# Fitting a nanobody to a PepSY-like protein

Lysines and acidic residues favor water, while leucines and alanines favor burial. A binder facing both must cover the nonpolar patches without stranding the charges. That is the problem posed by this site on a PepSY-like beta-lactamase inhibitor from Pedobacter, where a helical stretch runs into a loop and a strand. All structures and binding outcomes here are computed predictions, not measurements.

Target sequence: MKKIILSAAFFAIAGLTTVNANEIKSNPIIVAVQDSTTKTPVELKDLPDPVKATLASEKYKVWTPTAAFLVTKADKTQYYHVDVKKEEELSSLKITKDGTVIE

Starting nanobody: DVQLVESGGGLVQPGGSLRLSCAASESISGSPFDAWYRQGPGEQRELVAVIFSDGGAIYADSVKGRFTISRDNAKNMVYLLMSNLRPEDTAVYYCNRPGPSPWGQGTQVTVSS

In silico complex, binder last:
């Protein structure tokens, strides 16, 4: 029982410290951004069909999609953030689930 | 740059079938998707079908249930199987993929009685 018991306690504590109450309480701007805007990875194959169609449309096909994320804003509105590249140029698109590009 | 060459078009009667082929100069497995487009007389070029690298496919509403996109990675080929063709499907058909690849000459499909 000797020396190993301390390792288990550290594991449990480390798992719970991600909620760091001081950071949440002490900075409303940080809390608002962290609590209200989330960015969840999405495989390109799992994008909604209207988003896939926009990426393949003649206007946007010059950009090669490299990664995608579902972004949920504070007001619960959502869009897909798609990282894209053209030759050496990196950029991104924001696309609603219905396929409309908002930037 | 990848070069893409379309073939397999022709004259067909309504209700007929054709298979279009798209030969790529580079491996298709490195592209996130490949797609077929068409341009009818006096129309803008429109997306017809897309196949993603994992085999998922999407179709324009006008061709759903009649057209099937597929690919053969070993041969660097993308196909469009067209069934139950209608006069409205008359167009030059093009394949392409993401990036700067130029448009090929396309392959003419004419559906006429």

Numbering runs sequentially along each chain, rather than by an antibody scheme. Target residues are always marked as such, and all others belong to the binder.

Initially, CDR2 faces target K45, D49 and K52, while F33 in CDR1 covers target L55 and A56. CDR3 runs past target K61, T64 and P65, and framework R45 forms a salt bridge with target E58. Each candidate is made from, and compared with, the best design so far, called the working design.

## CDR3 and the neighboring loops

Problem: What happens to binding when the binder carries D54E+N96Y+S101T?

Solution: Predicted binding deteriorates sharply. D54 rests against target K45, N96 lies against target K61, and S101 grazes that same lysine. The candidate has no reliable placement, so its new contacts are unknown. Tyrosine is the largest addition and might crowd the loop.

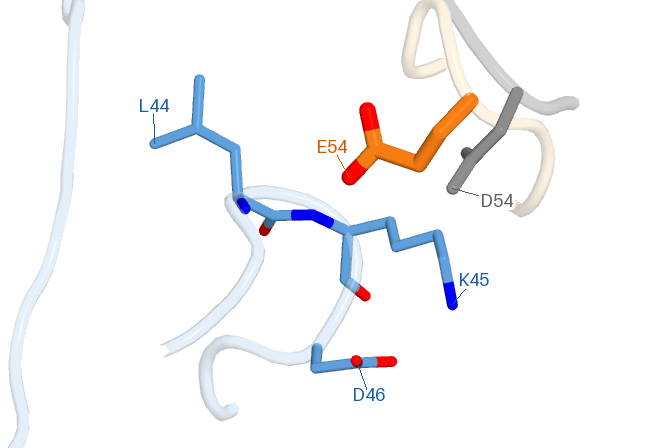
D54E near target L44, K45 and D46, laid onto the earlier design's pose, with the old side chain gray, the new one orange and target residues blue. These views use one predicted model apiece and draw its polar contacts as dashes; the text counts only contacts that most of the models share.

Problem: Does the F33M+P100H candidate bind less well than the working design?

Solution: Yes, much less well by prediction. No dependable complex emerges. Methionine replaces the flat ring covering target L55 and A56 with a flexible chain, while histidine removes a rigid proline near target E87. Either could loosen the fit.

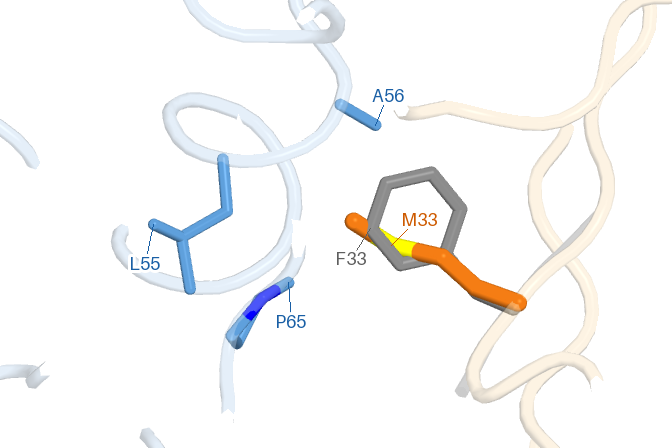
F33M with target L55, A56 and P65.

Problem: What would you expect from F52M+P98M+G99M?

Solution: Expect much weaker binding. F52 leans on target K52, P98 meets target T64 and P65, and G99 hydrogen-bonds through its backbone to target K61. With the methionines, the binder's position is uncertain. Proline restricts a backbone and glycine permits unusual turns, so replacing both may reshape CDR3.

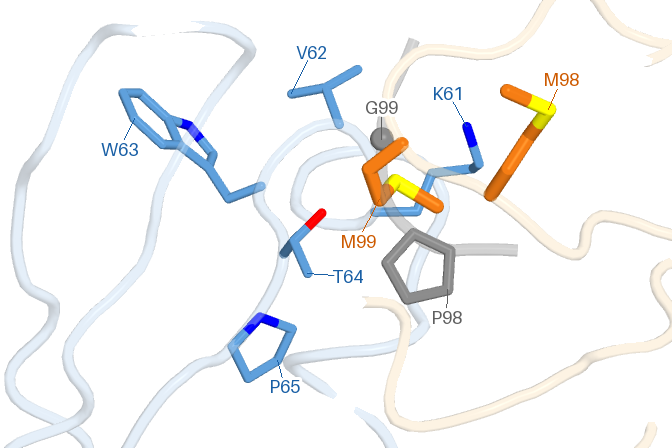
P98M+G99M laid onto the earlier design's pose, beside target K61, T64 and P65.

Problem: Does G99D+S101I strengthen or weaken the complex?

Solution: It is predicted to weaken it greatly. Aspartate might seem a natural partner for target K61, but no trustworthy pose supports that pairing. G99 uses its backbone there, and added bulk at 99 or at the peripheral 101 may disturb the approach.

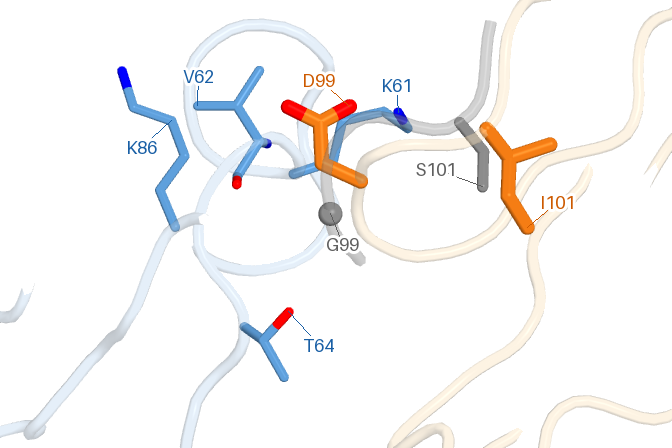
G99D+S101I with target K61, V62 and T64.

Problem: What happens to binding with R97N+P98V+P100G?

Solution: It probably deteriorates severely, and the model finds no settled arrangement. R97 makes a backbone hydrogen bond with target K61. Losing the nearby prolines, which face target T64, P65 and E87, may leave the loop too floppy to present it.

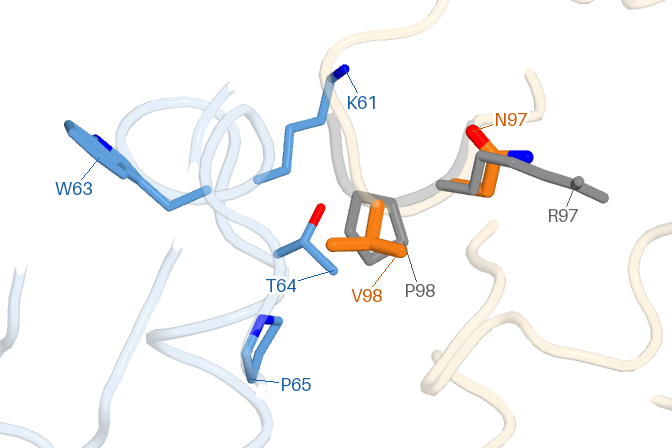
R97N+P98V with target K61, T64 and P65.

Problem: Does the N96Y+G99Y candidate bind less well than the working design?

Solution: Yes, the predicted loss is large. Both original residues are small and contact target K61. The candidate cannot be placed with confidence, perhaps because the rings need more room than this loop offers.

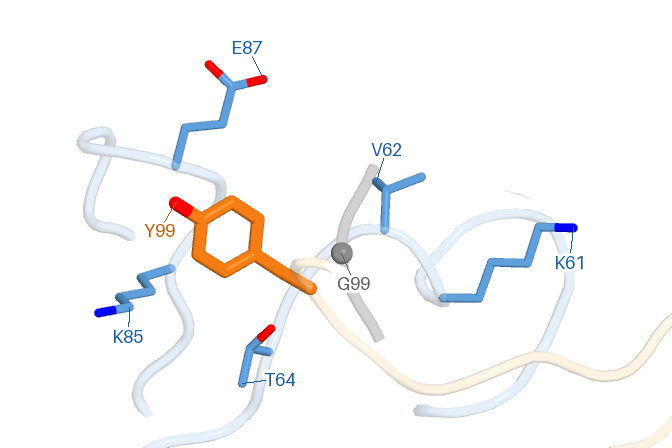
G99Y with target K61, V62 and T64.

Problem: What would you expect from F33V+G99Y?

Solution: Expect far weaker binding, again without a credible pose. Valine stays nonpolar but has less reach toward target L55 and A56, while tyrosine adds bulk beside target K61. Their effects cannot be separated.

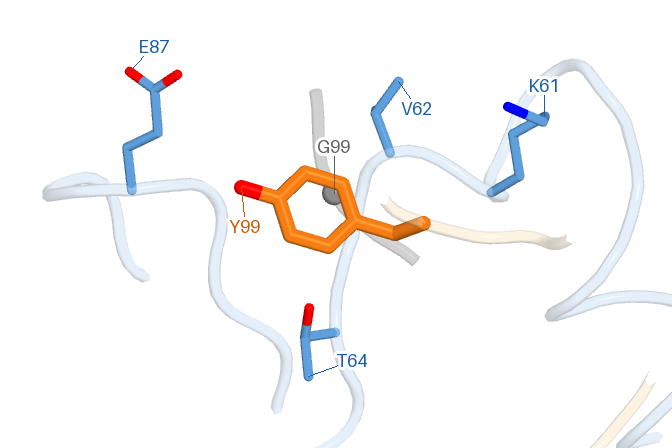
G99Y among target K61, V62, T64 and E87.

## The helical face and its edges

Problem: Does F52W+D54E strengthen or weaken the complex?

Solution: It strengthens it greatly in the prediction, and this becomes the working design. W52 keeps phenylalanine's contact with target K52 and also reaches target L55. The larger ring plausibly buries both the lysine's hydrocarbon stem and the leucine. E54 meets target K45 as aspartate did, while P98 loses target P65. The new contact points to tryptophan, though it is not tested alone.

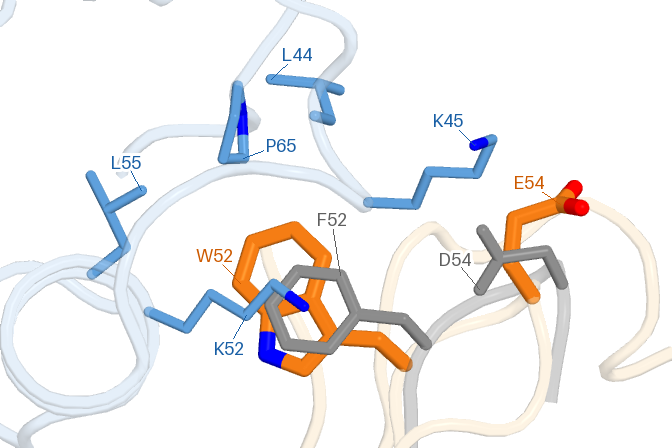
F52W+D54E with target K45, K52 and L55.

Problem: What happens to binding with P32L+S101T?

Solution: Binding probably improves, and both mutations are carried forward. Proline touched target T64, whereas leucine nestles against target L44 and P65, a good nonpolar match. T101 only brushes target K61, like serine, and framework Y37 gains contact with target S57. Both D54E and S101T are evidently tolerable, which casts suspicion on N96Y in the first candidate.

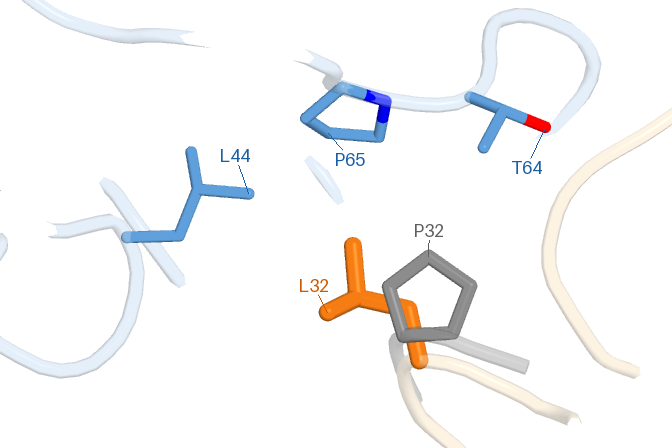
P32L with target L44, T64 and P65.

Problem: Does the L32E+P100L candidate bind less well than the working design?

Solution: Yes, far less well in the model, which yields no reliable complex. Glutamate brings a charge to the position facing nonpolar target L44 and P65, where shedding water would be costly. P100 only skims target V62 and E87, but replacing it could alter the loop's shape.

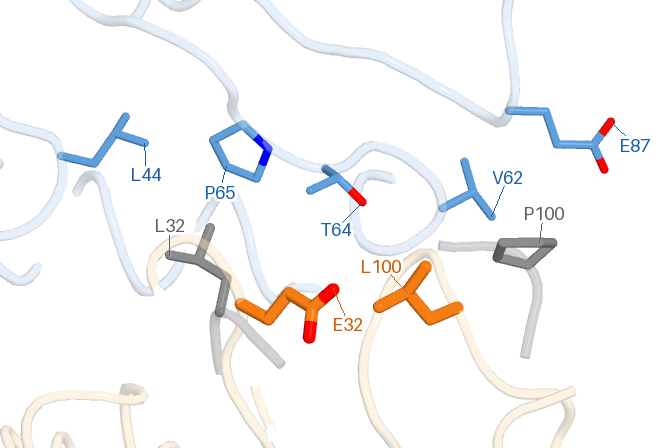
L32E+P100L with target L44, V62, P65 and E87.

## Contacts across the CDRs

Problem: What would you expect from W52Y+G99Y+P100K?

Solution: Expect much weaker binding. Y52 still lies against target K52 and hydrogen-bonds to its backbone, but gives up target L55. Y99 retains the backbone bonds to target K61 and touches target T64, and K100 forms a salt bridge with target E87. However, L32 loses target L44 and P65, and F33 loses target L55. The polar gains apparently cannot repay the lost nonpolar burial.

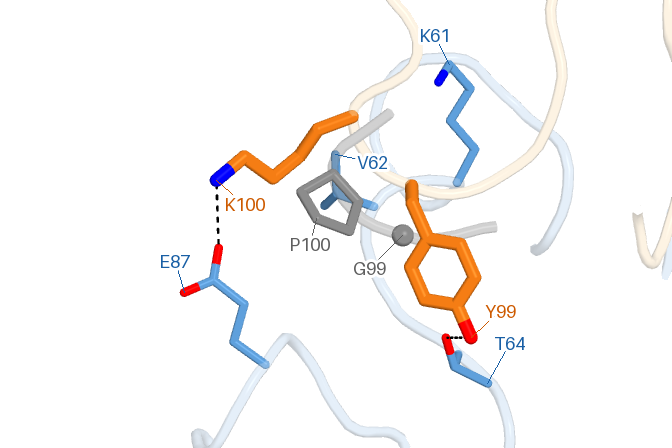
G99Y+P100K with target K61, T64 and E87.

Problem: Does N96Y+G99Y strengthen or weaken the current complex?

Solution: It weakens it greatly, according to the prediction. As before, replacing the small residues beside target K61 leaves no convincing pose. The gains in CDR1 and CDR2 do not rescue this pair.

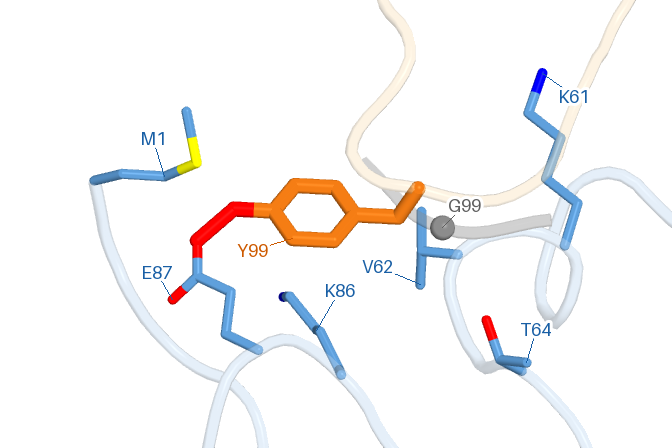
G99Y with target K61, V62, T64 and E87.

Problem: What happens to binding with S29A+D34M+G56T?

Solution: Predicted binding improves, making this the working design. G56 had no persistent contact, but T56 hydrogen-bonds to target K52, a lysine well suited to a hydroxyl partner. W52 now reaches target L44, L47 picks up target S57, and Y37 trades target S57 for target K61. Positions 29 and 34 make no lasting target contact before or after, though they may contribute indirectly.

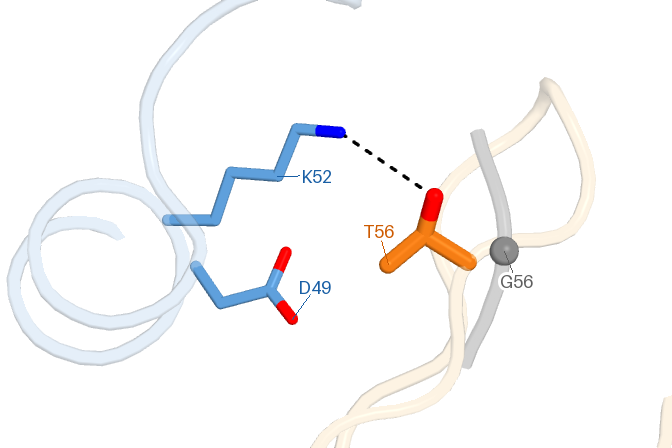
G56T with target D49 and K52.

Problem: Does the F33Q+P98L candidate bind less well than the working design?

Solution: Yes, by a wide predicted margin. F33 covers target L55, A56 and K61, whereas polar glutamine merely grazes target A56. L98 meets target K61 and P65 instead of target T64. Elsewhere, L32 loses target L44, L47 loses target S57, and W52 loses target L55, suggesting that the nonpolar cluster loosens as a whole.

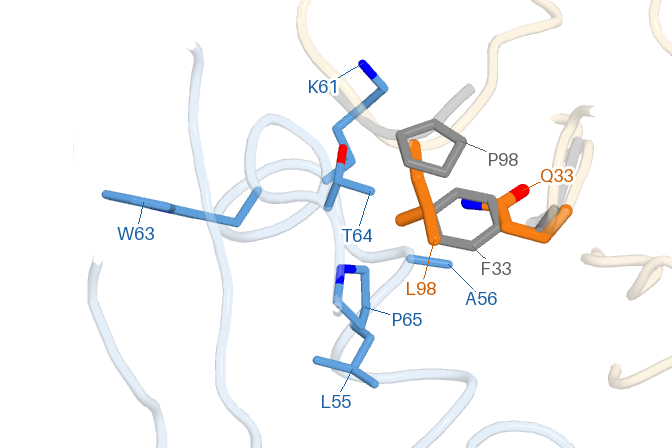
F33Q+P98L with target L55, A56, K61, T64 and P65.

Problem: What would you expect from L32N+I58Y?

Solution: Expect a large drop in binding. Asparagine only skims target L44, T64 and P65, a poor substitute for leucine's nonpolar fit. Y58 keeps target D49 but exchanges target K52 for target A53, and W52 loses target L44. Both mutations may share the blame.

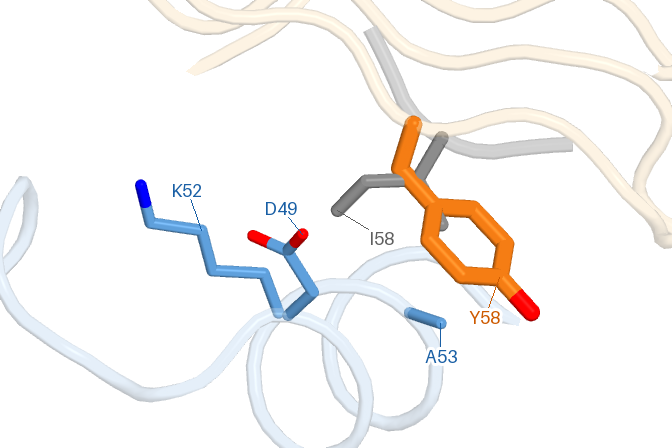
I58Y with target D49, K52 and A53.

Problem: Does T56V+N96L+G99T strengthen or weaken the complex?

Solution: The prediction is a far weaker complex with no well-defined pose. Valine resembles threonine in shape but lacks the hydroxyl to bond with target K52. The other mutations put branched side chains beside target K61, where they may distort CDR3.

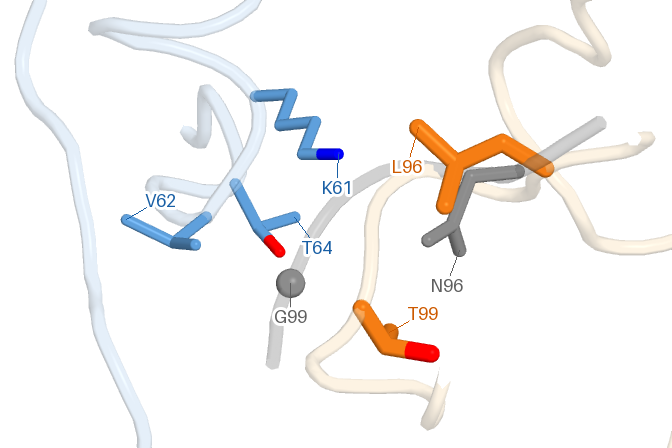
N96L+G99T with target K61, V62 and T64.

## CDR2 and the target's lysines

Problem: What happens to binding with I58P+R97L?

Solution: Binding probably deteriorates, though less drastically than with the earlier losses. P58 keeps target D49 but loses isoleucine's contact with target K52. L97 preserves the hydrogen bond to target K61, which needs only its backbone. Y37 loses target K61, L47 loses target S57, and P98 loses target T64, hinting at a shifted fit.

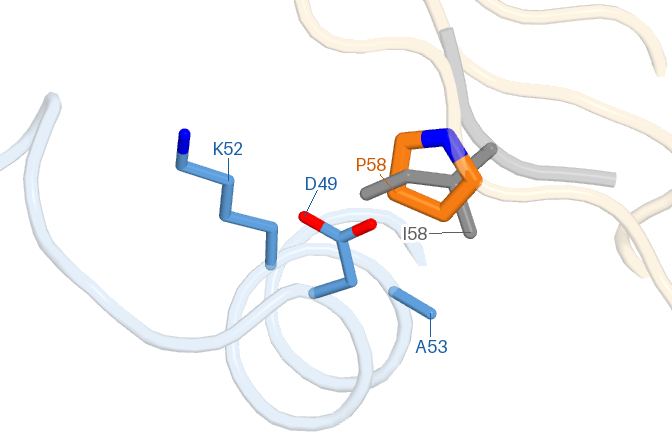
I58P with target D49, K52 and A53.

Problem: Does the S31T+E54D candidate bind less well than the working design?

Solution: No, about as well by prediction, and the working design stays. Neither serine nor threonine at 31 holds a steady target contact. E54 by now forms a salt bridge with target K52 while resting against target K45, and aspartate does both too. Either acid seems to serve, which further suggests that tryptophan drove the F52W+D54E gain.

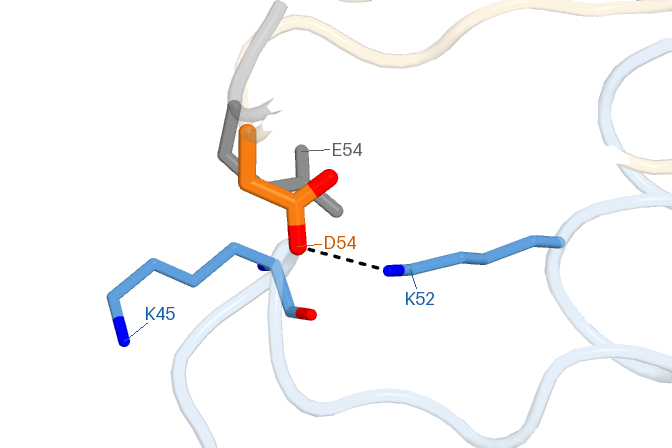
E54D with target K45 and K52.

## What this target wants

The best design carries S29A+P32L+D34M+F52W+D54E+G56T+S101T. It is predicted to bind far better than the starting nanobody, with a confidently modeled interface.

Final sequence: DVQLVESGGGLVQPGGSLRLSCAASESIAGSLFMAWYRQGPGEQRELVAVIWSEGTAIYADSVKGRFTISRDNAKNMVYLLMSNLRPEDTAVYYCNRPGPTPWGQGTQVTVSS

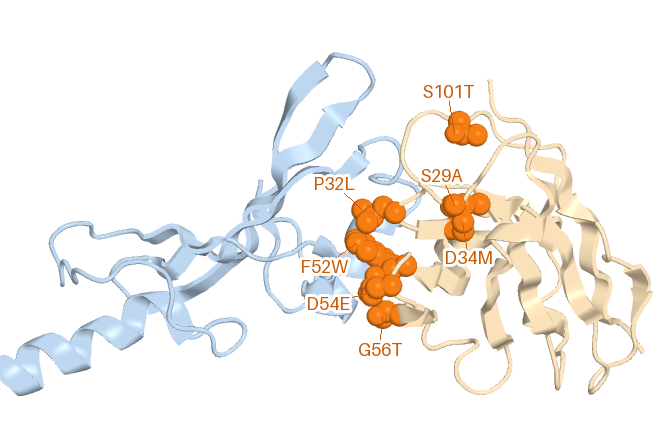
The whole final complex, with the target pale blue, the binder pale orange and side chains that differ from the start as orange spheres.

The predictions favor a nonpolar cluster of L32, F33 and W52 over target L44, L55, A56 and P65. Beside it, they favor surrounding target K52 with an acid at 54, a hydroxyl at 56 and isoleucine at 58. The framework, never mutated here, also contributes: Y37 bonds to the backbone of target A56, L47 and V50 lie on the helix, R45 pairs with target E58, and W103 rests on target E58 and K61.

In CDR3, the predictions favor keeping N96, P98, G99 and P100, with the backbone at 97 and 99 bonding to target K61. Every candidate that replaces any of those four fares far worse, although each carries multiple mutations. The models also argue against polar residues at 32, smaller side chains at 33 or 52, and any new salt bridge that comes at the expense of the nonpolar cluster.